# Binding a helix and a strand edge with a nanobody

A helix flanked by a strand poses a mixed chemical problem: a binder must accommodate nonpolar side chains, charged groups and exposed backbone at once. Here that surface belongs to the bacterial UPF0102 protein KDI11_04510, and the binder is a nanobody. All structures and binding outcomes below are computed predictions, with no measured affinities behind them.

Target sequence: MSRPVKEAAYQRGVAAEQVAARYLQRQGYKILEQRYKTRVGEIDLIVRRGEMLVFVEVKAHKDPESALYAVTPRTRRRIEAAAGQYLADHEEVCGFSMRFDVIVVPPESLAESLKEKRNLLGADRERLLHHLDNAWLSGQ

Starting nanobody: QVQLVESGGGLVQAGGSLRLSCAASGFTYRPFQMAWYRQAPGKEREWVAAILSLNDITKYADSVKGRFTISRDNAKNTVYLQMNSLKPEDTAVYYCYVGGVERYWGQGTQVTVSA

Numbering is sequential along each chain and follows no antibody scheme. Every mutation is in the binder, whose three variable loops are CDR1, CDR2 and CDR3. Each candidate is built on and compared with the parent, the best design so far.

## Candidate 1

Is predicted binding enhanced by Tyr29Phe/Pro31Asn/Arg103Leu?

Result: No, it is greatly diminished, and the parent stays. No reliable pose emerges. In the parent, CDR1's Tyr29 rests on target Leu137 and Pro31 grazes target Ser138. CDR3's Arg103 forms a salt bridge with target Glu51 and a hydrogen bond to the backbone of target Gly95. Leucine can make neither, a plausible cost, though the three mutations cannot be separated here.

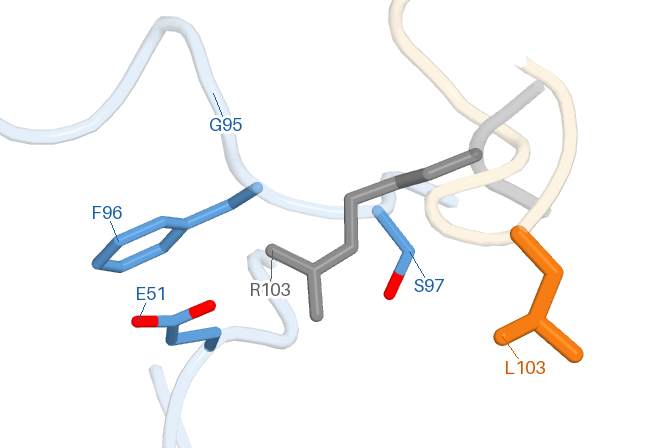
Arg103Leu, laid onto the parent's pose near target Glu51, Gly95, Phe96 and Ser97, with the old side chain gray, the new one orange and target residues blue. Here and below, any dashes link polar atoms that lie close in one sampled model; the description keeps to bonds found in a majority of the models.

## Candidate 2

What happens to predicted binding with Gln33Arg/Val101Met?

Result: It gets much weaker, so neither mutation is kept. The parent's Gln33, in CDR1, lies against target Cys94, while CDR3's Val101 brushes the target strand at Ser97 and Met98. Both replacements are longer and one adds charge, so crowding is possible, but the candidate has no dependable pose to confirm it.

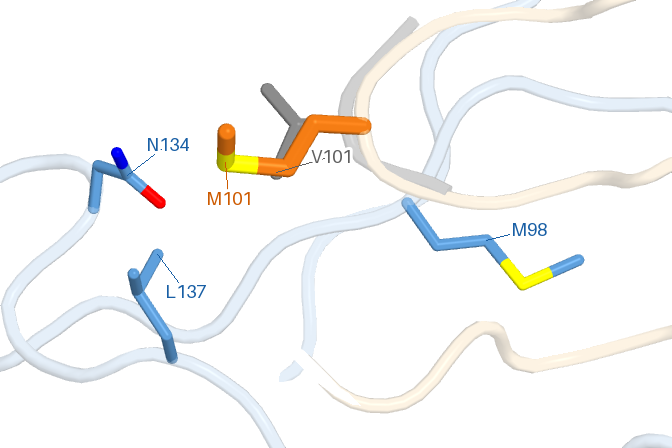
Val101Met beside target Met98, Asn134 and Leu137.

## Candidate 3

Would Gly100Ala be preferred over the parent for engaging the target?

Result: No, the parent is predicted to bind better and is retained. CDR3's Gly100 makes a backbone-to-backbone hydrogen bond with target Met98. Alanine could make the same bond, but its methyl group needs room and restricts the loop. With the candidate's placement uncertain, the contacts do not settle the cause.

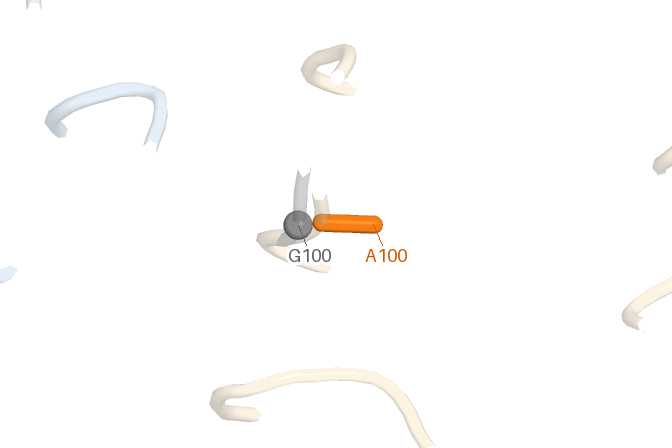
Gly100Ala, with no target residue close enough to be drawn.

## Candidate 4

Is Gln33Asp/Ser53Thr/Gly100Asp expected to bind worse?

Result: Yes, far worse, and it is dropped. Again there is no trustworthy pose. The aspartates replace binder residues that meet target Cys94 and Met98, whereas CDR2's Ser53 has no consistent contact. Burying carboxylates beside these nonpolar residues would be costly, although no mutation is tested alone.

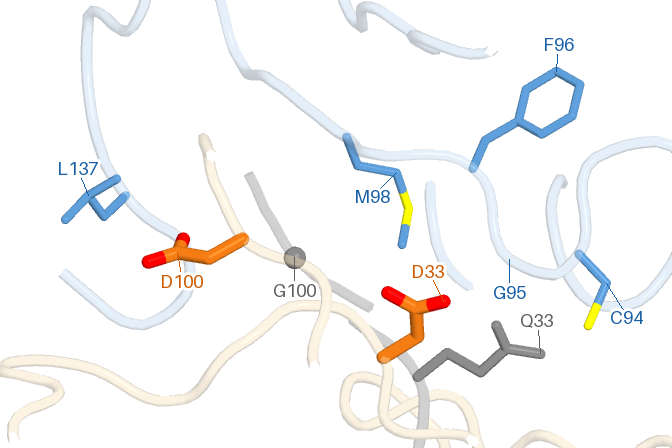
Gln33Asp/Gly100Asp near target Cys94, Gly95, Phe96, Met98 and Leu137.

## Candidate 5

Does Phe32Met/Gly100Ala hurt or help predicted binding?

Result: It helps, and this becomes the parent. CDR1's Phe32 lies against target Met98, Arg99, Phe100 and Ser138. Met32 keeps target Met98 and Phe100 and also reaches Glu80 and Ala83 on the target helix, while binder Ala100 preserves the backbone bond to target Met98.

Since Gly100Ala alone is unfavorable, Phe32Met makes the difference in this background. A flexible chain probably fits between helix and strand better than a rigid ring. Whether the alanine now contributes is unknown.

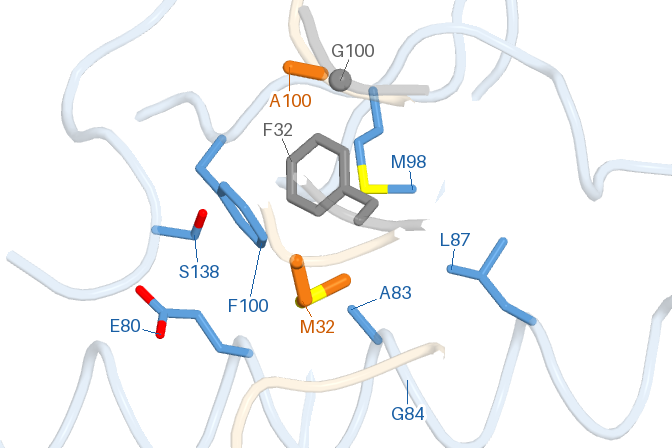
Phe32Met/Gly100Ala with target Glu80, Ala83, Leu87, Met98 and Phe100.

## Candidate 6

Would Leu52Ile/Tyr97Leu/Gly99Pro tighten or loosen the modelled grip?

Result: Tighten it, and all three carry forward. In CDR2, Ile52 covers the same target helix residues as leucine: Gly84, Leu87 and Ala88. In CDR3, Leu97 still touches target Gly95 but gives up tyrosine's hydrogen bond to it. Pro99 settles against target Gly95 and Met98, where glycine only skims the latter.

Elsewhere, binder Arg30 and Tyr37 gain hydrogen bonds to the target backbone. Proline may both add nonpolar surface and stiffen the loop, but credit belongs to the set.

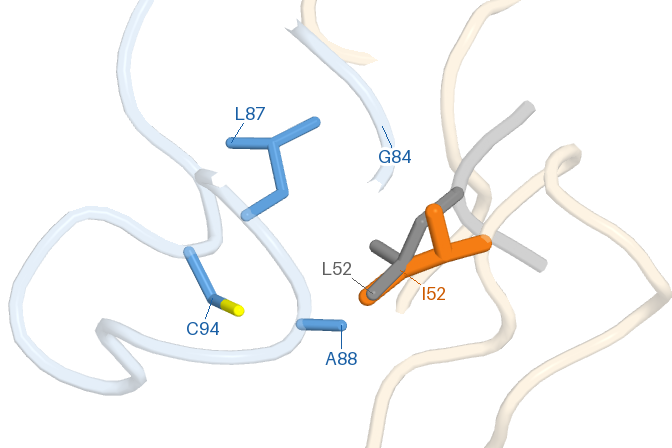
Leu52Ile against target Gly84, Leu87, Ala88 and Cys94.

## Candidate 7

Does Ile57His/Pro99Val/Arg103Gly enhance predicted binding?

Result: No, it diminishes it, and the parent stands. CDR2's His57 still meets target Ala88, and Val99 retains proline's partners. Gly103, however, loses arginine's salt bridge to target Glu51, its bond to target Gly95 and its contact with target Ser97. That is the most visible loss, though binder Met32 also leaves target Glu80 and Ala83, and the cause is not isolated.

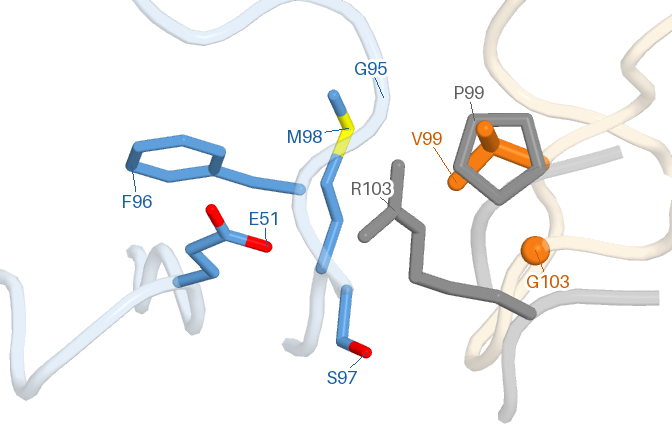
Pro99Val/Arg103Gly near target Glu51, Gly95, Ser97 and Met98.

## Candidate 8

How does predicted binding respond to Gln33Ile?

Result: It improves, giving a new parent. Both side chains touch target Cys94 and Met98. Isoleucine forfeits glutamine's hydrogen bond to the backbone of target Gly95, while the neighboring binder Met32 gains contact with target Leu87. A nonpolar side chain seems to suit this sulfur-rich patch, consistent with the poor showing of candidates carrying arginine or aspartate here.

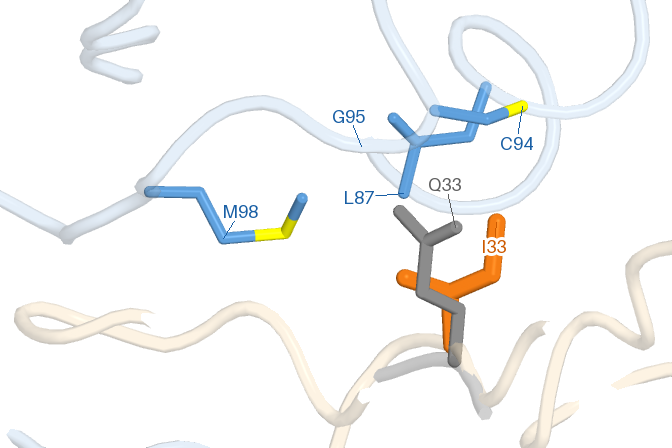
Gln33Ile among target Leu87, Cys94, Gly95 and Met98.

## Candidate 9

Would Leu54Asn/Lys59Asp be favored over the parent?

Result: No, the parent is predicted to bind far better and remains. The candidate cannot be placed with confidence. In the parent's CDR2, Leu54 leans on target Glu80 and Ala81, and Lys59 pairs with target Glu91 and hydrogen-bonds to the backbone of target Ala88. Aspartate would turn that attraction into repulsion, and asparagine offers less nonpolar surface. Either could contribute.

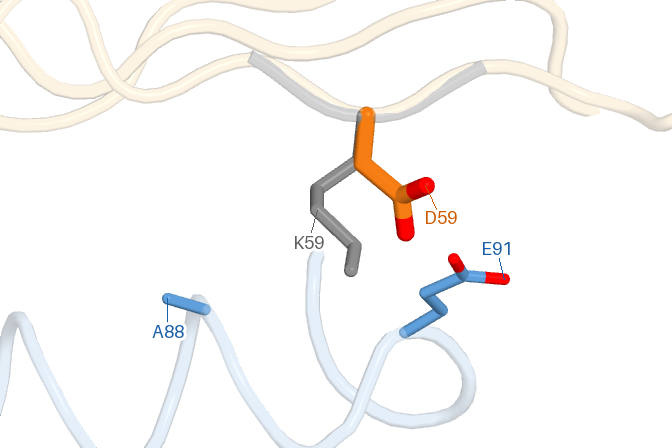
Lys59Asp, laid onto the parent's pose beside target Ala88 and Glu91.

## Candidate 10

Is the Ile52Met variant expected to bind worse?

Result: Yes, worse, so isoleucine stays. Methionine still touches target Leu87 and Ala88 but loses target Gly84. Binder Met32 also loses target Leu87, and binder Lys59 loses its salt bridge. Glycine leaves a shallow spot on a helix, which a compact, branched side chain may cover better than a long, flexible one.

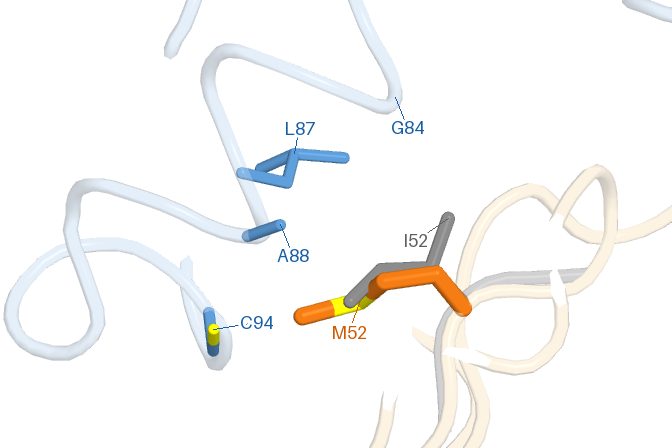
Ile52Met against target Gly84, Leu87, Ala88 and Cys94.

## Candidate 11

Does Tyr29Phe hurt or help in the predicted complex?

Result: It helps, and the candidate becomes the parent. Either ring rests on target Leu137, and no new contact explains the gain. Removing a hydroxyl may lower the cost of shedding water beside the leucine. This mutation is also part of candidate 1, a reminder that an unfavorable combination can contain a change that is useful in another setting.

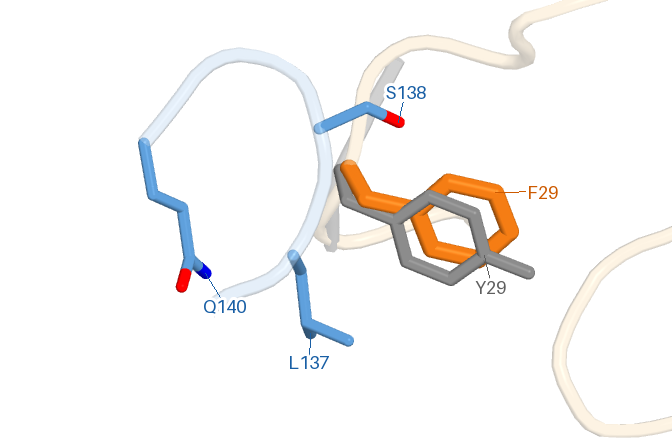
Tyr29Phe near target Leu137, Ser138 and Gln140.

## Candidate 12

Would Met32Phe/Pro99Gly/Ala100Asp tighten or loosen the predicted hold on the target?

Result: Loosen it greatly, and none is kept. Phe32 lacks methionine's contacts with target Glu80 and Ala83, and Gly99 loses proline's contact with target Met98. Asp100 keeps the backbone bond but brings charge to the strand edge. Binder Thr28 and Arg30 also lose backbone bonds to the target's tail, and Arg30 loses a salt bridge to target Glu80. The disruption thus spreads beyond the mutated positions.

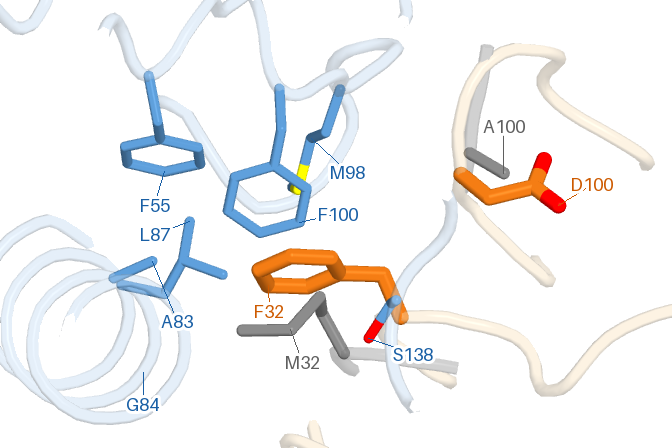
Met32Phe/Ala100Asp with target Ala83, Leu87, Met98, Phe100 and Ser138.

## Candidate 13

Is predicted binding enhanced by Phe29Trp?

Result: No, it is essentially unaltered, and phenylalanine stays. Tryptophan lies on target Leu137 just as phenylalanine does. The position appears to have room for a larger ring, but the extra surface finds no new partner.

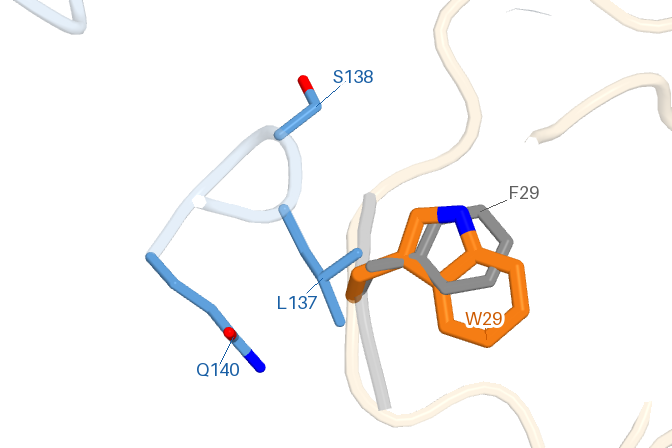
Phe29Trp near target Leu137, Ser138 and Gln140.

## Candidate 14

What happens to computed binding with Val101Leu?

Result: It is roughly unchanged, so the parent is kept. Both residues hydrogen-bond through their backbone to target Ser97 and Met98. Leucine adds contact with target Arg99 without clear benefit, suggesting that this position works mainly through its backbone.

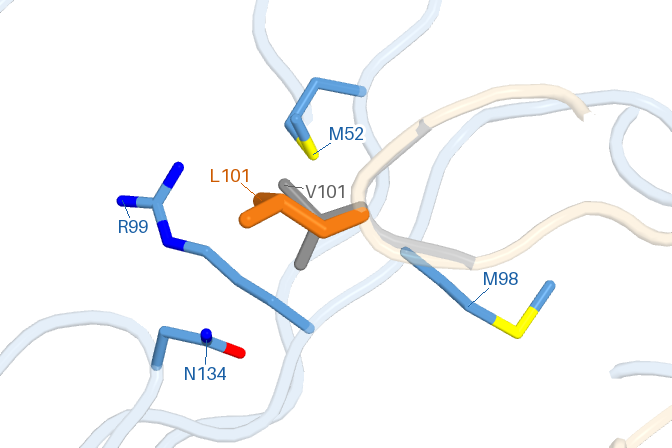
Val101Leu beside target Met52, Met98, Arg99 and Asn134.

## Candidate 15

Would Phe29His/Arg30Leu/Glu102Asp be preferred over the parent?

Result: No, the parent is predicted to bind far better and stays. His29 leaves target Leu137 for target Gly139 and Gln140. Leu30 retains none of arginine's contacts, which include the salt bridge to target Glu80 and backbone bonds to target Ser138. CDR3's Asp102, like glutamate, only grazes target Ser97. The CDR1 losses are the likelier cause, though their separate shares are unknown.

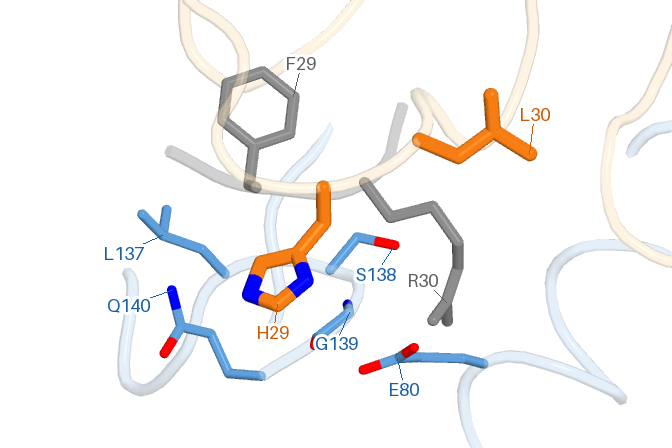
Phe29His/Arg30Leu with target Glu80, Leu137, Ser138, Gly139 and Gln140.

## Candidate 16

Is Thr28Ile predicted to bind worse?

Result: No, about equally, and threonine is retained. This CDR1 position bonds to target Gln140 through its backbone, which either residue can do. Isoleucine adds contact with target Leu137, but brings no evident gain.

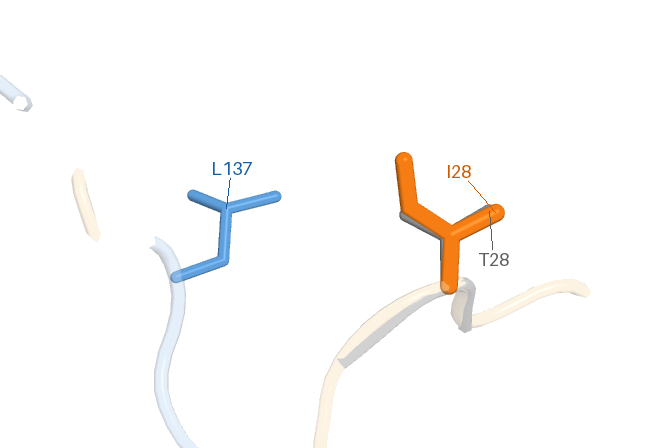
Thr28Ile beside target Leu137.

## What the target asks of a binder

The best design is candidate 11, which carries Tyr29Phe/Phe32Met/Gln33Ile/Leu52Ile/Tyr97Leu/Gly99Pro/Gly100Ala. It is predicted to bind far better than the starting nanobody, with a confidently modelled interface.

Final sequence: QVQLVESGGGLVQAGGSLRLSCAASGFTFRPMIMAWYRQAPGKEREWVAAIISLNDITKYADSVKGRFTISRDNAKNTVYLQMNSLKPEDTAVYYCLVPAVERYWGQGTQVTVSA

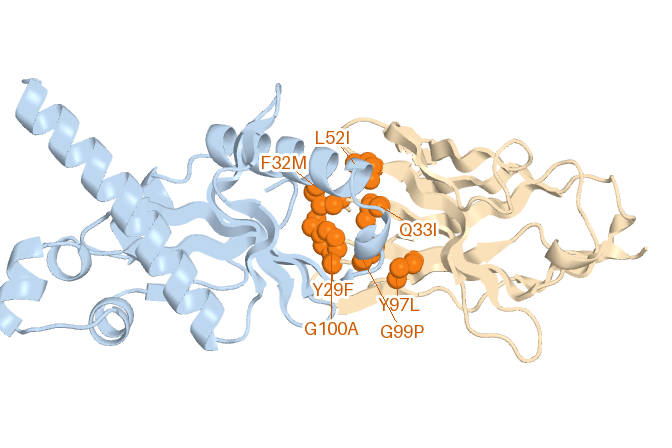
The final complex, with the target pale blue, the binder pale orange and side chains that differ from the start as orange spheres.

The predictions favor a nonpolar center with well-matched shapes. Binder position 32 suits a flexible methionine spanning the target's helix and strand, position 33 an isoleucine against target Cys94 and Met98, and position 52 a branched isoleucine over target Gly84, Leu87 and Ala88. Position 29 suits phenylalanine or tryptophan on target Leu137. In CDR3, Leu97 and Pro99 are favored as part of a set, while positions 100 and 101 supply backbone bonds to target Met98.

Around this center, the predictions favor keeping positive charges: binder Arg30, Lys59 and Arg103 pair with target Glu80, Glu91 and Glu51, respectively. Every candidate that replaces one fares worse, though always alongside other mutations. Also best avoided are methionine at binder position 52 and, on the evidence of combined mutations, charge at 33 or 100 and a return to phenylalanine at 32. Extra bulk at binder positions 28 and 101, or beyond phenylalanine at 29, offers no predicted gain.